The target was a phage head-tail joining protein from Bacillota, or possibly a single domain of it. Its binding site spanned a helical segment, several strands and the neighboring loops, and presented a mixture of charged and hydrophobic side chains.

The target sequence was: MRYFEADLIKKIPTDNKDELGNKIFGYIPIHVKECRTTEWTADDVNIYGRDITSGSRKILVKPLNEPLKDIVKISIDNNEYDILSKKDLGRWILFVVKGFRI

The starting design, a helical minibinder of 74 residues, was: SPMSYEEILKEVREIAKEDEVSAEELYDAMVGHIKGGPGAKSYERVKSKLSFEERAMLPVIIEDLKEEEEEEEQ

Structure prediction before any mutation:
């Protein structure tokens, strides 16, 4: 099994507001050391659709002590990728990310 | 309600044991390296017990089982 490292980008609120009263958000990285990919299967095409499976990858991350709703992007080798879906599987967290290729 | 990762893992282990197939044989069937034989039949049995949504976990689970077997052989 080959693992790679990544940063999960967490969006957090601050107590600050701009001149118009809008909330200002911070973004902090959470570094994760044991990430892997997994194969798309024919059944996955039926679940996710061909547009998603042809243009994205599944990334697995070990469980976090963080709410998943706050994770908005993944950075790998200094490239940021949009998260299309997140699913807590228990032993793994499954992210589907757009545009990430080998 | 849908089965959890752990419940599906248990089901896959039980089926593989009953069918006398390894996780590598299930993996090879899943990715299309083999089309027939006990691995392919066992993989189809596993799928038949799961909903469409539950099958999304199979690649992860079978890869975990395959890694587990490789570690036990060391």
């Amino acid at each position: 099994m080959r693992y790679f490292e990544a940063d999960l980008i967490k969006k957090i609120p601050t107590d600050n507001k701009d001149e118009l009263g809008n909330k200002i958000f911070g973004y902090i990285p959470i570094h994760v050391k044991e990430c892997r990919t997994t194969e798309w299967t024919a059944d996955d095409v039926n679940i996710y659709g061909r547009d998603i499976t042809s243009g994205s990858r599944k990334i697995l991350v070990k469980p976090l002590n963080e709410p998943l709703k706050d994770i908005v992007k993944i950075s790998i080798d200094n490239n940021e990728y949009d998260i299309l879906s997140k699913k807590d599987l228990g032993r793994w967290i499954l992210f589907v990310v757009k545009g990430f290729r080998i | 309600s849908p089965m959890s990762y752990e419940e599906i893992l248990k089901e896959v282990r039980e089926i593989a044991k009953e069918d006398e197939v390894s996780a590598e044989e299930l993996y090879d069937a899943m990715v299309g390296h083999i089309k027939g034989g006990p691995g392919a039949k066992s993989y189809e049995r596993v799928k038949s017990k799961l909903s469409f949504e539950e099958r999304a976990m199979l690649p992860v689970i079978i890869e975990d089982l395959k890694e587990e077997e490789e570690e036990e052989e060391q």

All structures and outcomes described here were computed by a predictive model, and none was verified by experiment.

In the starting complex, the binder's fourth helix supplied most of the interface. Its V60 rested against target L60 and W92, while E63 and D64 formed salt bridges with target R36. From the first helix, Y5 and E6 met target R91; from the second, M30 lay against target T41; and from the third, K47 paired with target D43. Every substitution was made in the binder, and each variant was built on and compared with the best design up to that point, the incumbent.

L to R at position 9, together with A to V at position 56, left the binder a stronger one in the prediction. In the fourth helix, A56 had only grazed target I47 and Y48, whereas the larger valine settled against Y48. In the first helix, R9 made fuller contact with target R91 than leucine had, although it brought like charges together. The added hydrophobic contact at position 56 seemed the likelier benefit, but the effects could not be separated. Both substitutions passed into the new incumbent.

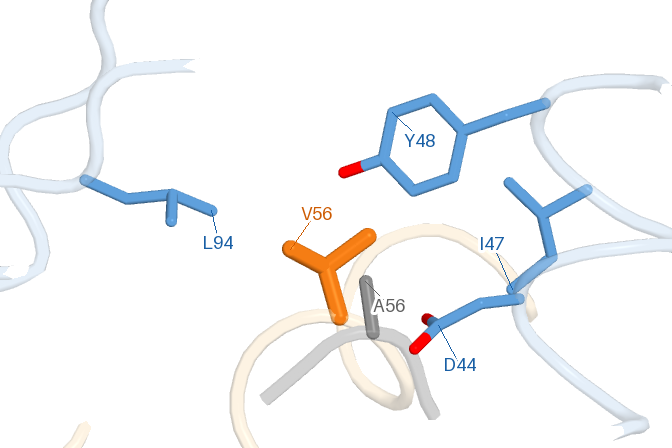
A to V at binder position 56 beside target D44, I47, Y48 and L94, with the old side chain in gray, the new one in orange and target residues in blue. These views use one predicted model apiece and draw its polar contacts as dashes; the text follows the consensus of the predictions, so the two can differ.

With V to I at position 60, modelled engagement of the target persisted essentially unchanged. Isoleucine kept the backbone hydrogen bond to target R36 and the contacts with target L60 and W92, though not the one with L89. The extra carbon apparently bought nothing, and the incumbent kept its valine.

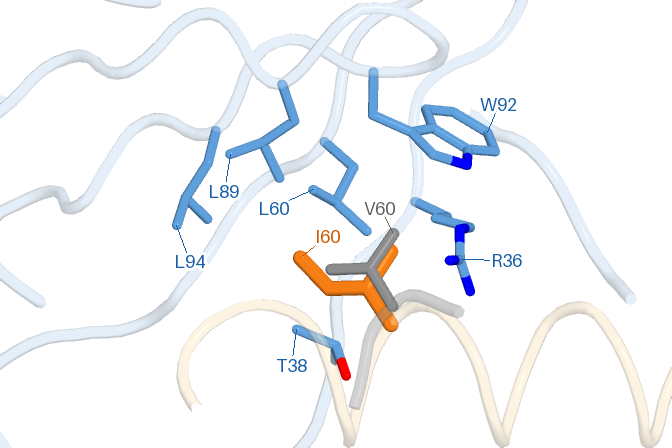
V to I at binder position 60, among target R36, T38, L60, L89, W92 and L94.

With M to S at position 30 and V to M at position 56, the binder was predicted to bind less avidly. The short serine scarcely reached target T41, against which methionine had lain. M56 retained target Y48 and extended to K87, but binder V60 lost its backbone hydrogen bond to target R36. Either the thinner contact at position 30 or a poorer fit at position 56 could have been responsible, and neither substitution was kept.

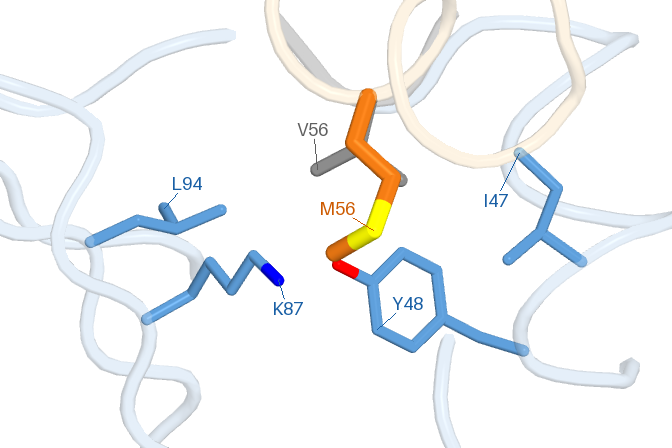
V to M at binder position 56, with target I47, Y48, K87 and L94.

When E to L at position 6 was introduced, the computed complex was weaker. The glutamate, in the first helix, had formed a salt bridge with target R91, and leucine found no lasting contact to replace it. This suggested that the position was useful for its negative charge, and E6 stayed.

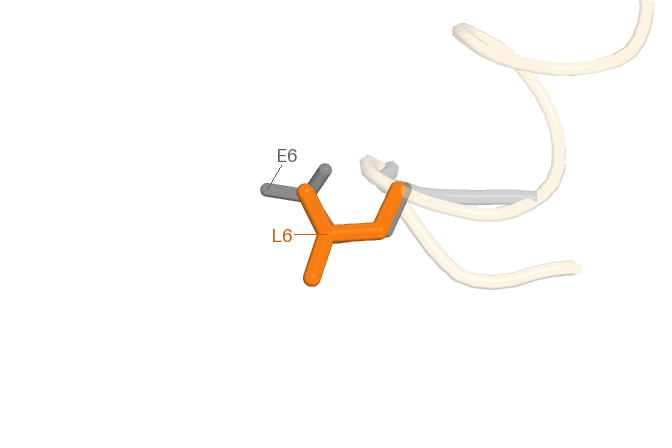
E to L at binder position 6, with the old binder laid onto the new pose and no target residue near enough to be drawn.

The variant carrying K to Q at position 47 and E to R at position 63 was expected to lose a great deal of affinity. K47 had paired with target D43, while E63 had paired with target R36 and hydrogen-bonded to T38. The variant could not be placed reliably on the target, so its contacts were unknown. Removing one charge and reversing another that faced an arginine were both plausible causes, and the pair was discarded.

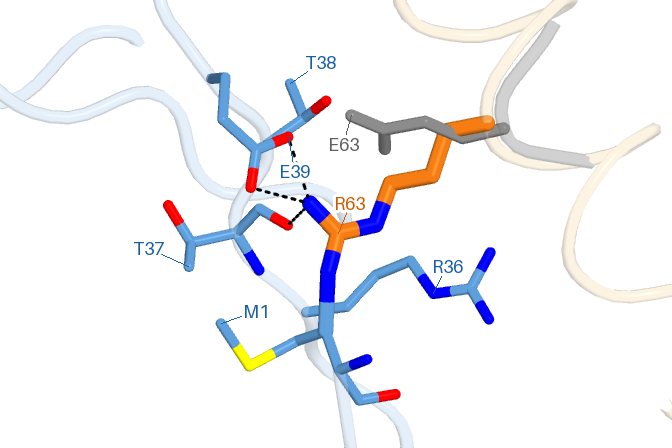
E to R at binder position 63, near target M1, R36, T37, T38 and E39.

P to D at position 59 made predicted binding far weaker. The proline, in the fourth helix, had rested on target T41, and without it no trustworthy binding arrangement emerged. Aspartate may have been repelled by nearby target E39 and D44, or the helix may have relied on proline for its local shape. The incumbent retained P59.

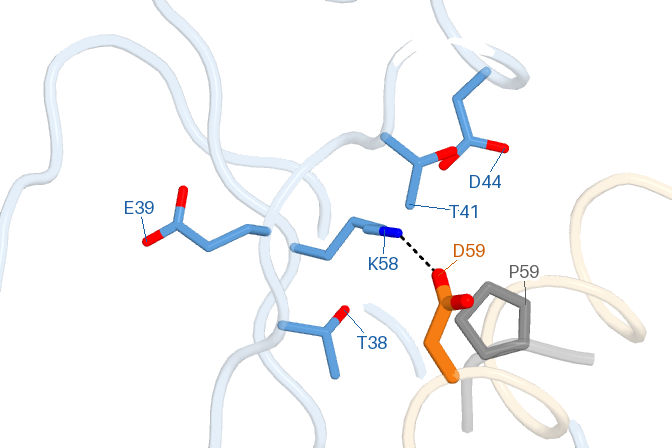
P to D at binder position 59, with target T38, E39, T41, D44 and K58.

M to Q at position 30, combined with E to A at position 63, yielded a weaker binder in the model. Glutamine still lay against target T41, but alanine gave up the salt bridge to target R36 and the hydrogen bond to T38. Binder V60 also lost its backbone bond to R36. New salt bridges, from binder E67 to target R36 and binder E68 to target R91, evidently did not compensate, nor did binder Y5 reaching target L89. The contacts pointed toward position 63 without isolating it, and both substitutions were dropped.

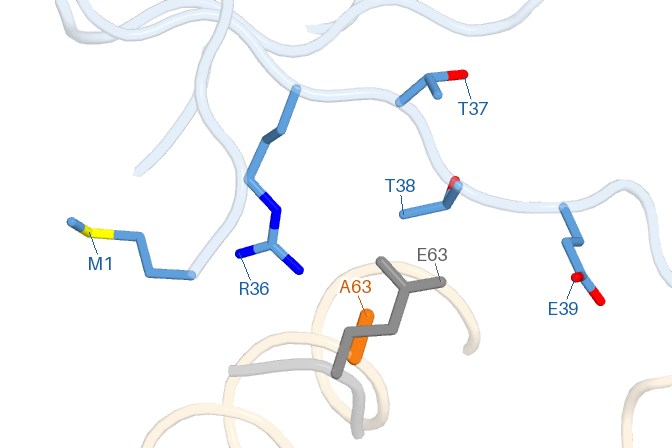
E to A at binder position 63, facing target M1, R36, T37, T38 and E39.

After D to S at position 64, predicted engagement of the target waned sharply. This fourth-helix aspartate had formed a salt bridge with target R36 while touching and hydrogen-bonding to W92. The serine variant had no dependable placement, presumably because a short, neutral hydroxyl could not do the carboxylate's work with both partners. D64 remained.

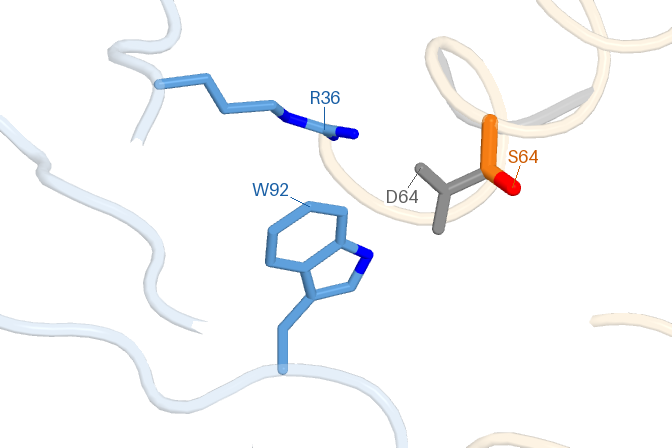
D to S at binder position 64, with the variant laid onto the earlier design's pose beside target R36 and W92.

With V to I at position 56, the model indicated that the binder might well bind more avidly. Valine had rested on target Y48 alone, whereas isoleucine also reached I47 and K87. The same extra carbon that had been idle at position 60 here appeared to fill available space against the target's helical segment. This variant became the incumbent.

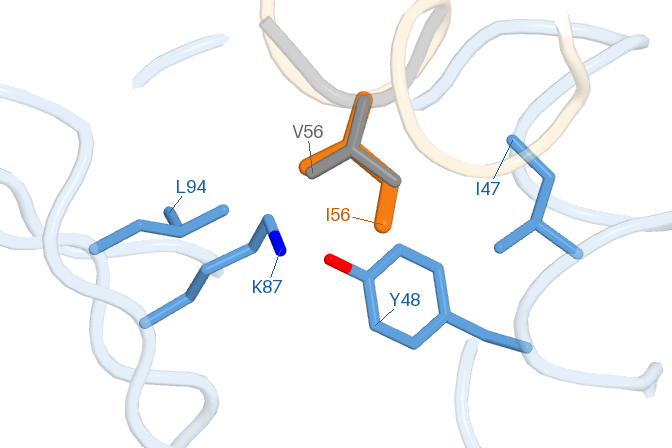
V to I at binder position 56, among target I47, Y48, K87 and L94.

When V to P at position 60 was introduced, the modelled complex was much tighter. Proline preserved the backbone hydrogen bond to target R36 and the contact with target L60, and exchanged L89 and W92 for T38. Binder Y5 now lay against target L89 and W92 and hydrogen-bonded to the latter, while binder R9 and P59 drew away from target R91 and T41, respectively. Proline often disrupts helices, but here its compact, rigid ring may have let the binder seat differently, with the first helix closer to the tryptophan. P60 was carried forward.

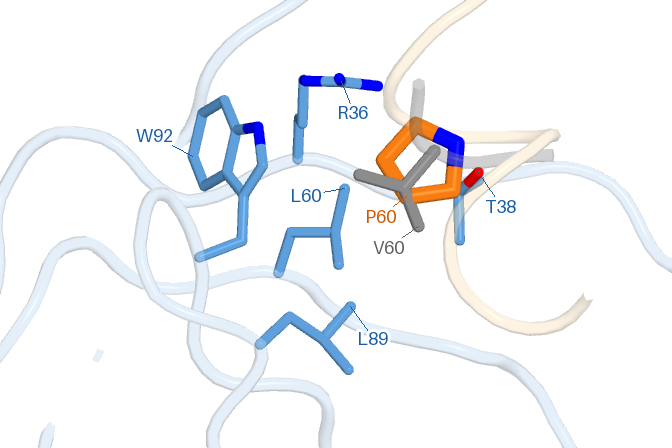
V to P at binder position 60, with target R36, T38, L60, L89 and W92.

The variant with R to K at position 55 was predicted to keep about the affinity of the incumbent. Arginine, in the fourth helix, had formed a salt bridge with target D43, which lysine merely touched. Binder F52 gained contact with target N46, and binder P59 with target T41, perhaps offsetting the loss. With no clear advantage to lysine, R55 stayed.

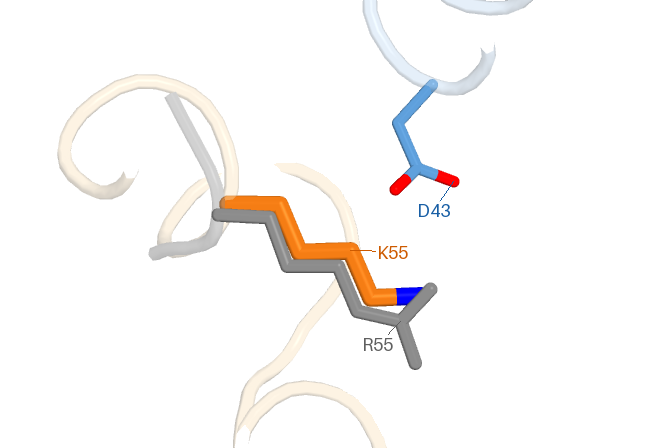
R to K at binder position 55, beside target D43.

Y to F at position 5, along with E to A at position 63, made computed binding far weaker. Phenylalanine maintained the contacts with target L89, R91 and W92 but lacked the hydroxyl to hydrogen-bond to W92. Alanine surrendered the glutamate's bonds to target R36, T38 and the backbone of E39. Amid other shifts, binder Y27 lost its hold on target E39, and binder I56 on target K87. The loss of polar anchors probably mattered, though the share of each substitution was unknown, and neither was retained.

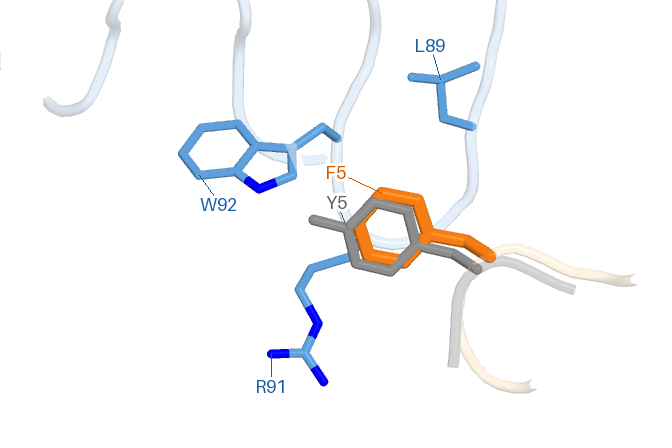
Y to F at binder position 5, with target L89, R91 and W92.

E to Y at position 63 left the binder a much weaker one by prediction. Tyrosine only skimmed target R36, T37 and T38, reproducing none of the glutamate's bonds. Binder E67 took up a salt bridge with R36, but the backbone bond from binder P60 to R36 disappeared, as did the contacts of binder E53 and I56 with target K87. Made on its own, this substitution supported the inference from the alanine and arginine variants that this spot called for a carboxylate. E63 was kept.

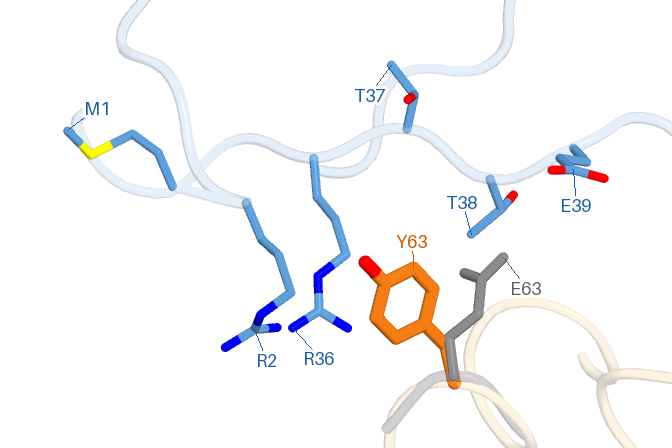
E to Y at binder position 63, near target M1, R2, R36, T37, T38 and E39.

With Y to M at position 5 and E to M at position 67, expected engagement of the target fell steeply. Y5 had covered target L89, R91 and W92, while E67, farther along the fourth helix, had touched target M1 and Y3 and hydrogen-bonded to Y3. Methionine could offer neither an aromatic face nor comparable hydrogen bonds, but the model found no convincing arrangement from which to judge either position. The incumbent stood.

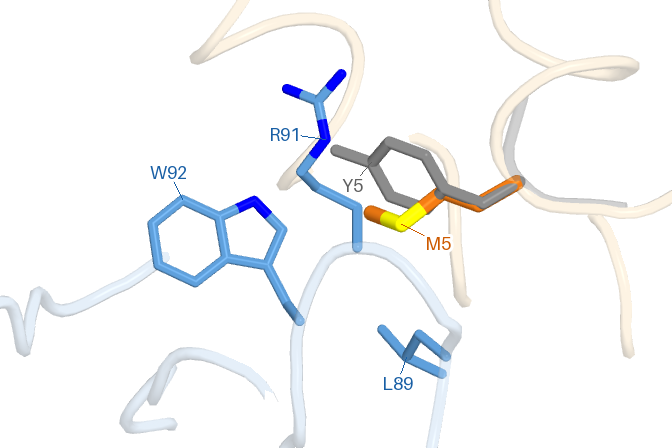
Y to M at binder position 5, with the variant laid onto the earlier design's pose beside target L89, R91 and W92.

With M to L at position 30, the binder was expected to bind much as before. Leucine lay against target T41 as methionine had, suggesting that either hydrophobic side chain would serve. Binder Y5 lost its hydrogen bond to target W92 without evident cost, a caution against blaming that bond for the earlier phenylalanine result. M30 remained in the incumbent.

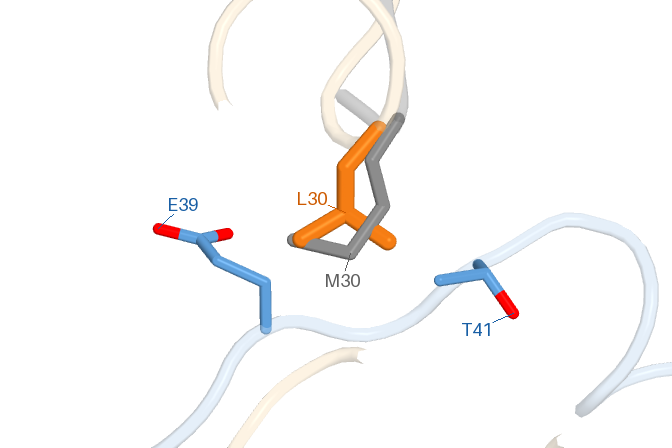
M to L at binder position 30, with target E39 and T41.

When Y to G at position 27 was introduced, the predicted complex was weaker. This second-helix tyrosine had lain against target E39 and hydrogen-bonded to it, and glycine made no persistent contact. The interface also shifted: binder M30 gained a backbone hydrogen bond with target A42, but binder R55 lost its salt bridge to target D43, and binder I56 traded target I47 for L89. The missing side chain, and possibly glycine's tendency to loosen helices, could explain the decline. Y27 stayed.

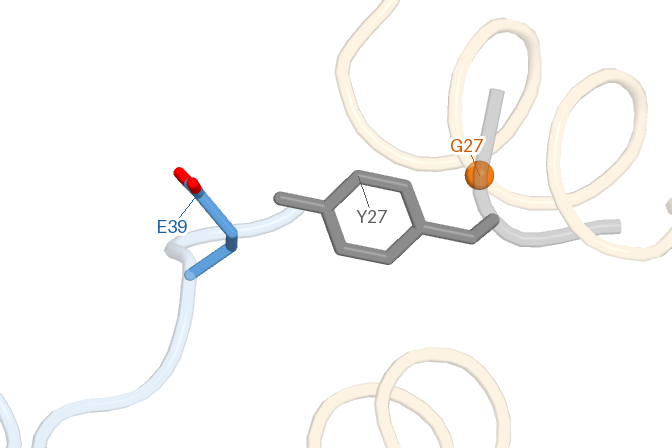
Y to G at binder position 27, beside target E39.

The variant with Y to S at position 27 and E to I at position 53 was computed to lose much of its affinity. Serine had a hydroxyl but apparently lacked the reach to engage target E39. Isoleucine, in the fourth helix, gave up the glutamate's salt bridge with target K87, and binder D64 lost its hydrogen bond to target W92. The drop exceeded that with glycine alone, hinting at a role for E53 without establishing one. Both substitutions were set aside.

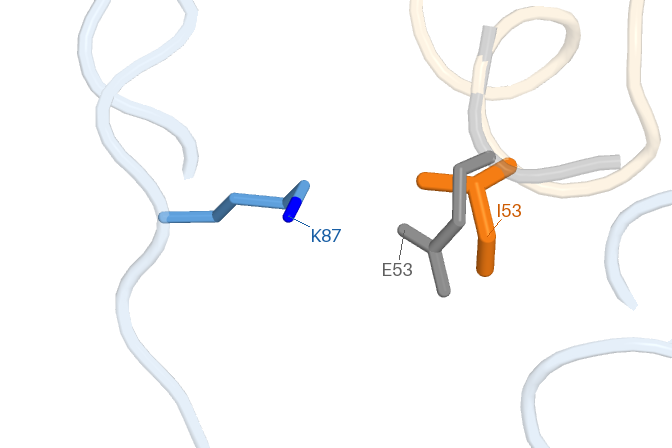
E to I at binder position 53, beside target K87.

R to M at position 9, together with F to M at position 52, made predicted binding stronger. M9 rested against target R91 without placing a positive charge next to it. In the fourth helix, the flexible M52 settled onto target D43 and I47, which phenylalanine had only brushed. Relief of repulsion and a closer fit were both reasonable explanations, and the two methionines entered the incumbent together.

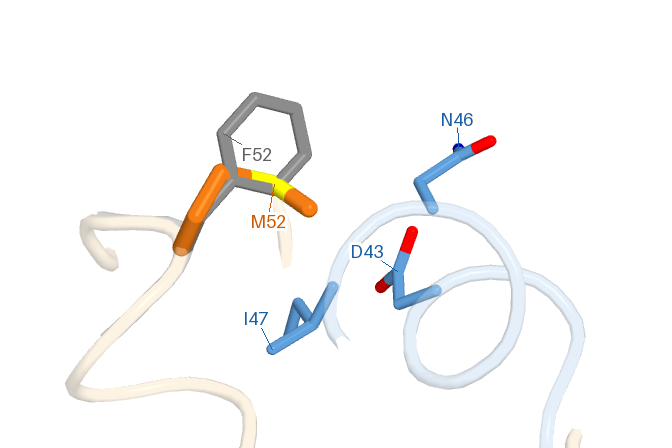
F to M at binder position 52, with target D43, N46 and I47.

R to K at position 55, combined with P to D at position 60, produced a far weaker binder in the model. Lysine largely withdrew from target D43. Aspartate kept proline's contacts and added a salt bridge to target R36 and a hydrogen bond to T38, but binder E63 lost its own salt bridge to R36, and binder Y27 and V31 no longer lay against target E39. Since lysine alone had been neutral in an earlier incumbent, aspartate was the likelier cause, perhaps by competing with E63 and setting a charge against hydrophobic target L60. The variant was not kept.

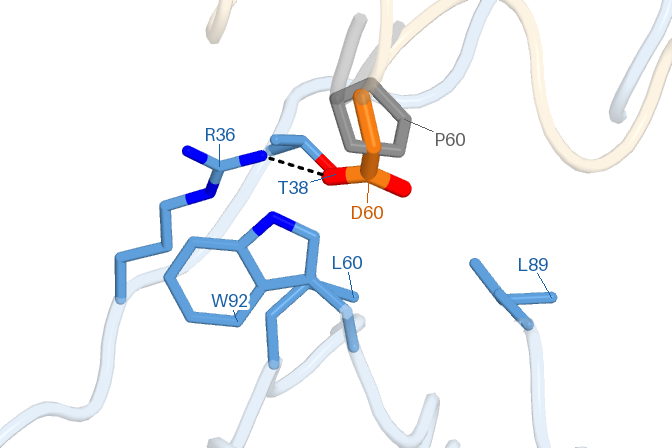
P to D at binder position 60, among target R36, T38, L60, L89 and W92.

The best design overall therefore differed from the start by L to M at position 9, F to M at position 52, A to I at position 56 and V to P at position 60. It was predicted to bind far more strongly than the starting design, and its interface was modelled with confidence.

Its sequence was: SPMSYEEIMKEVREIAKEDEVSAEELYDAMVGHIKGGPGAKSYERVKSKLSMEERIMLPPIIEDLKEEEEEEEQ

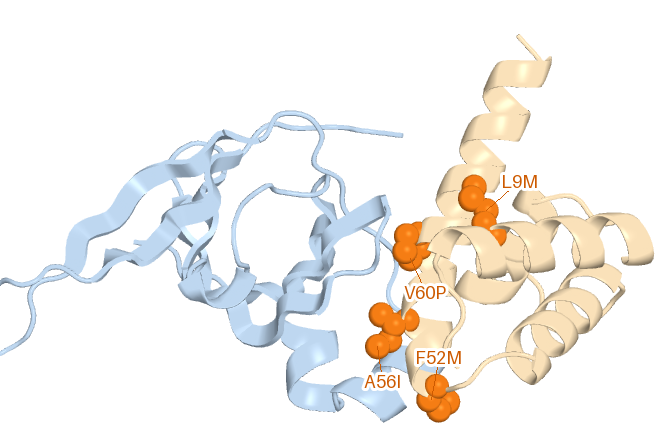
The whole final complex, with the target in pale blue, the binder in pale orange and the side chains that differ from the start as orange spheres.

Against this target, the predictions favored an acidic fourth helix facing target R36, with glutamate at binder position 63 also bonding to target T38 and aspartate at position 64 to target W92. Beside these, they favored proline at position 59 and a compact, nonpolar residue at position 60, where proline gave the largest single gain. Isoleucine suited position 56, against target I47 and K87. Methionines at positions 9 and 52 were favored as a pair, and methionine or leucine served at position 30.

Around that core, the predictions favored glutamate at binder position 6 for target R91 and tyrosine at position 27 for target E39. Y5, K47, E53 and E67 also looked worth preserving in the binder, although each was changed only alongside another residue. The things to avoid were removing the carboxylates at positions 6, 63 and 64, shrinking position 27, and placing aspartate at position 59 or, probably, 60, where even a new salt bridge came with a large predicted loss.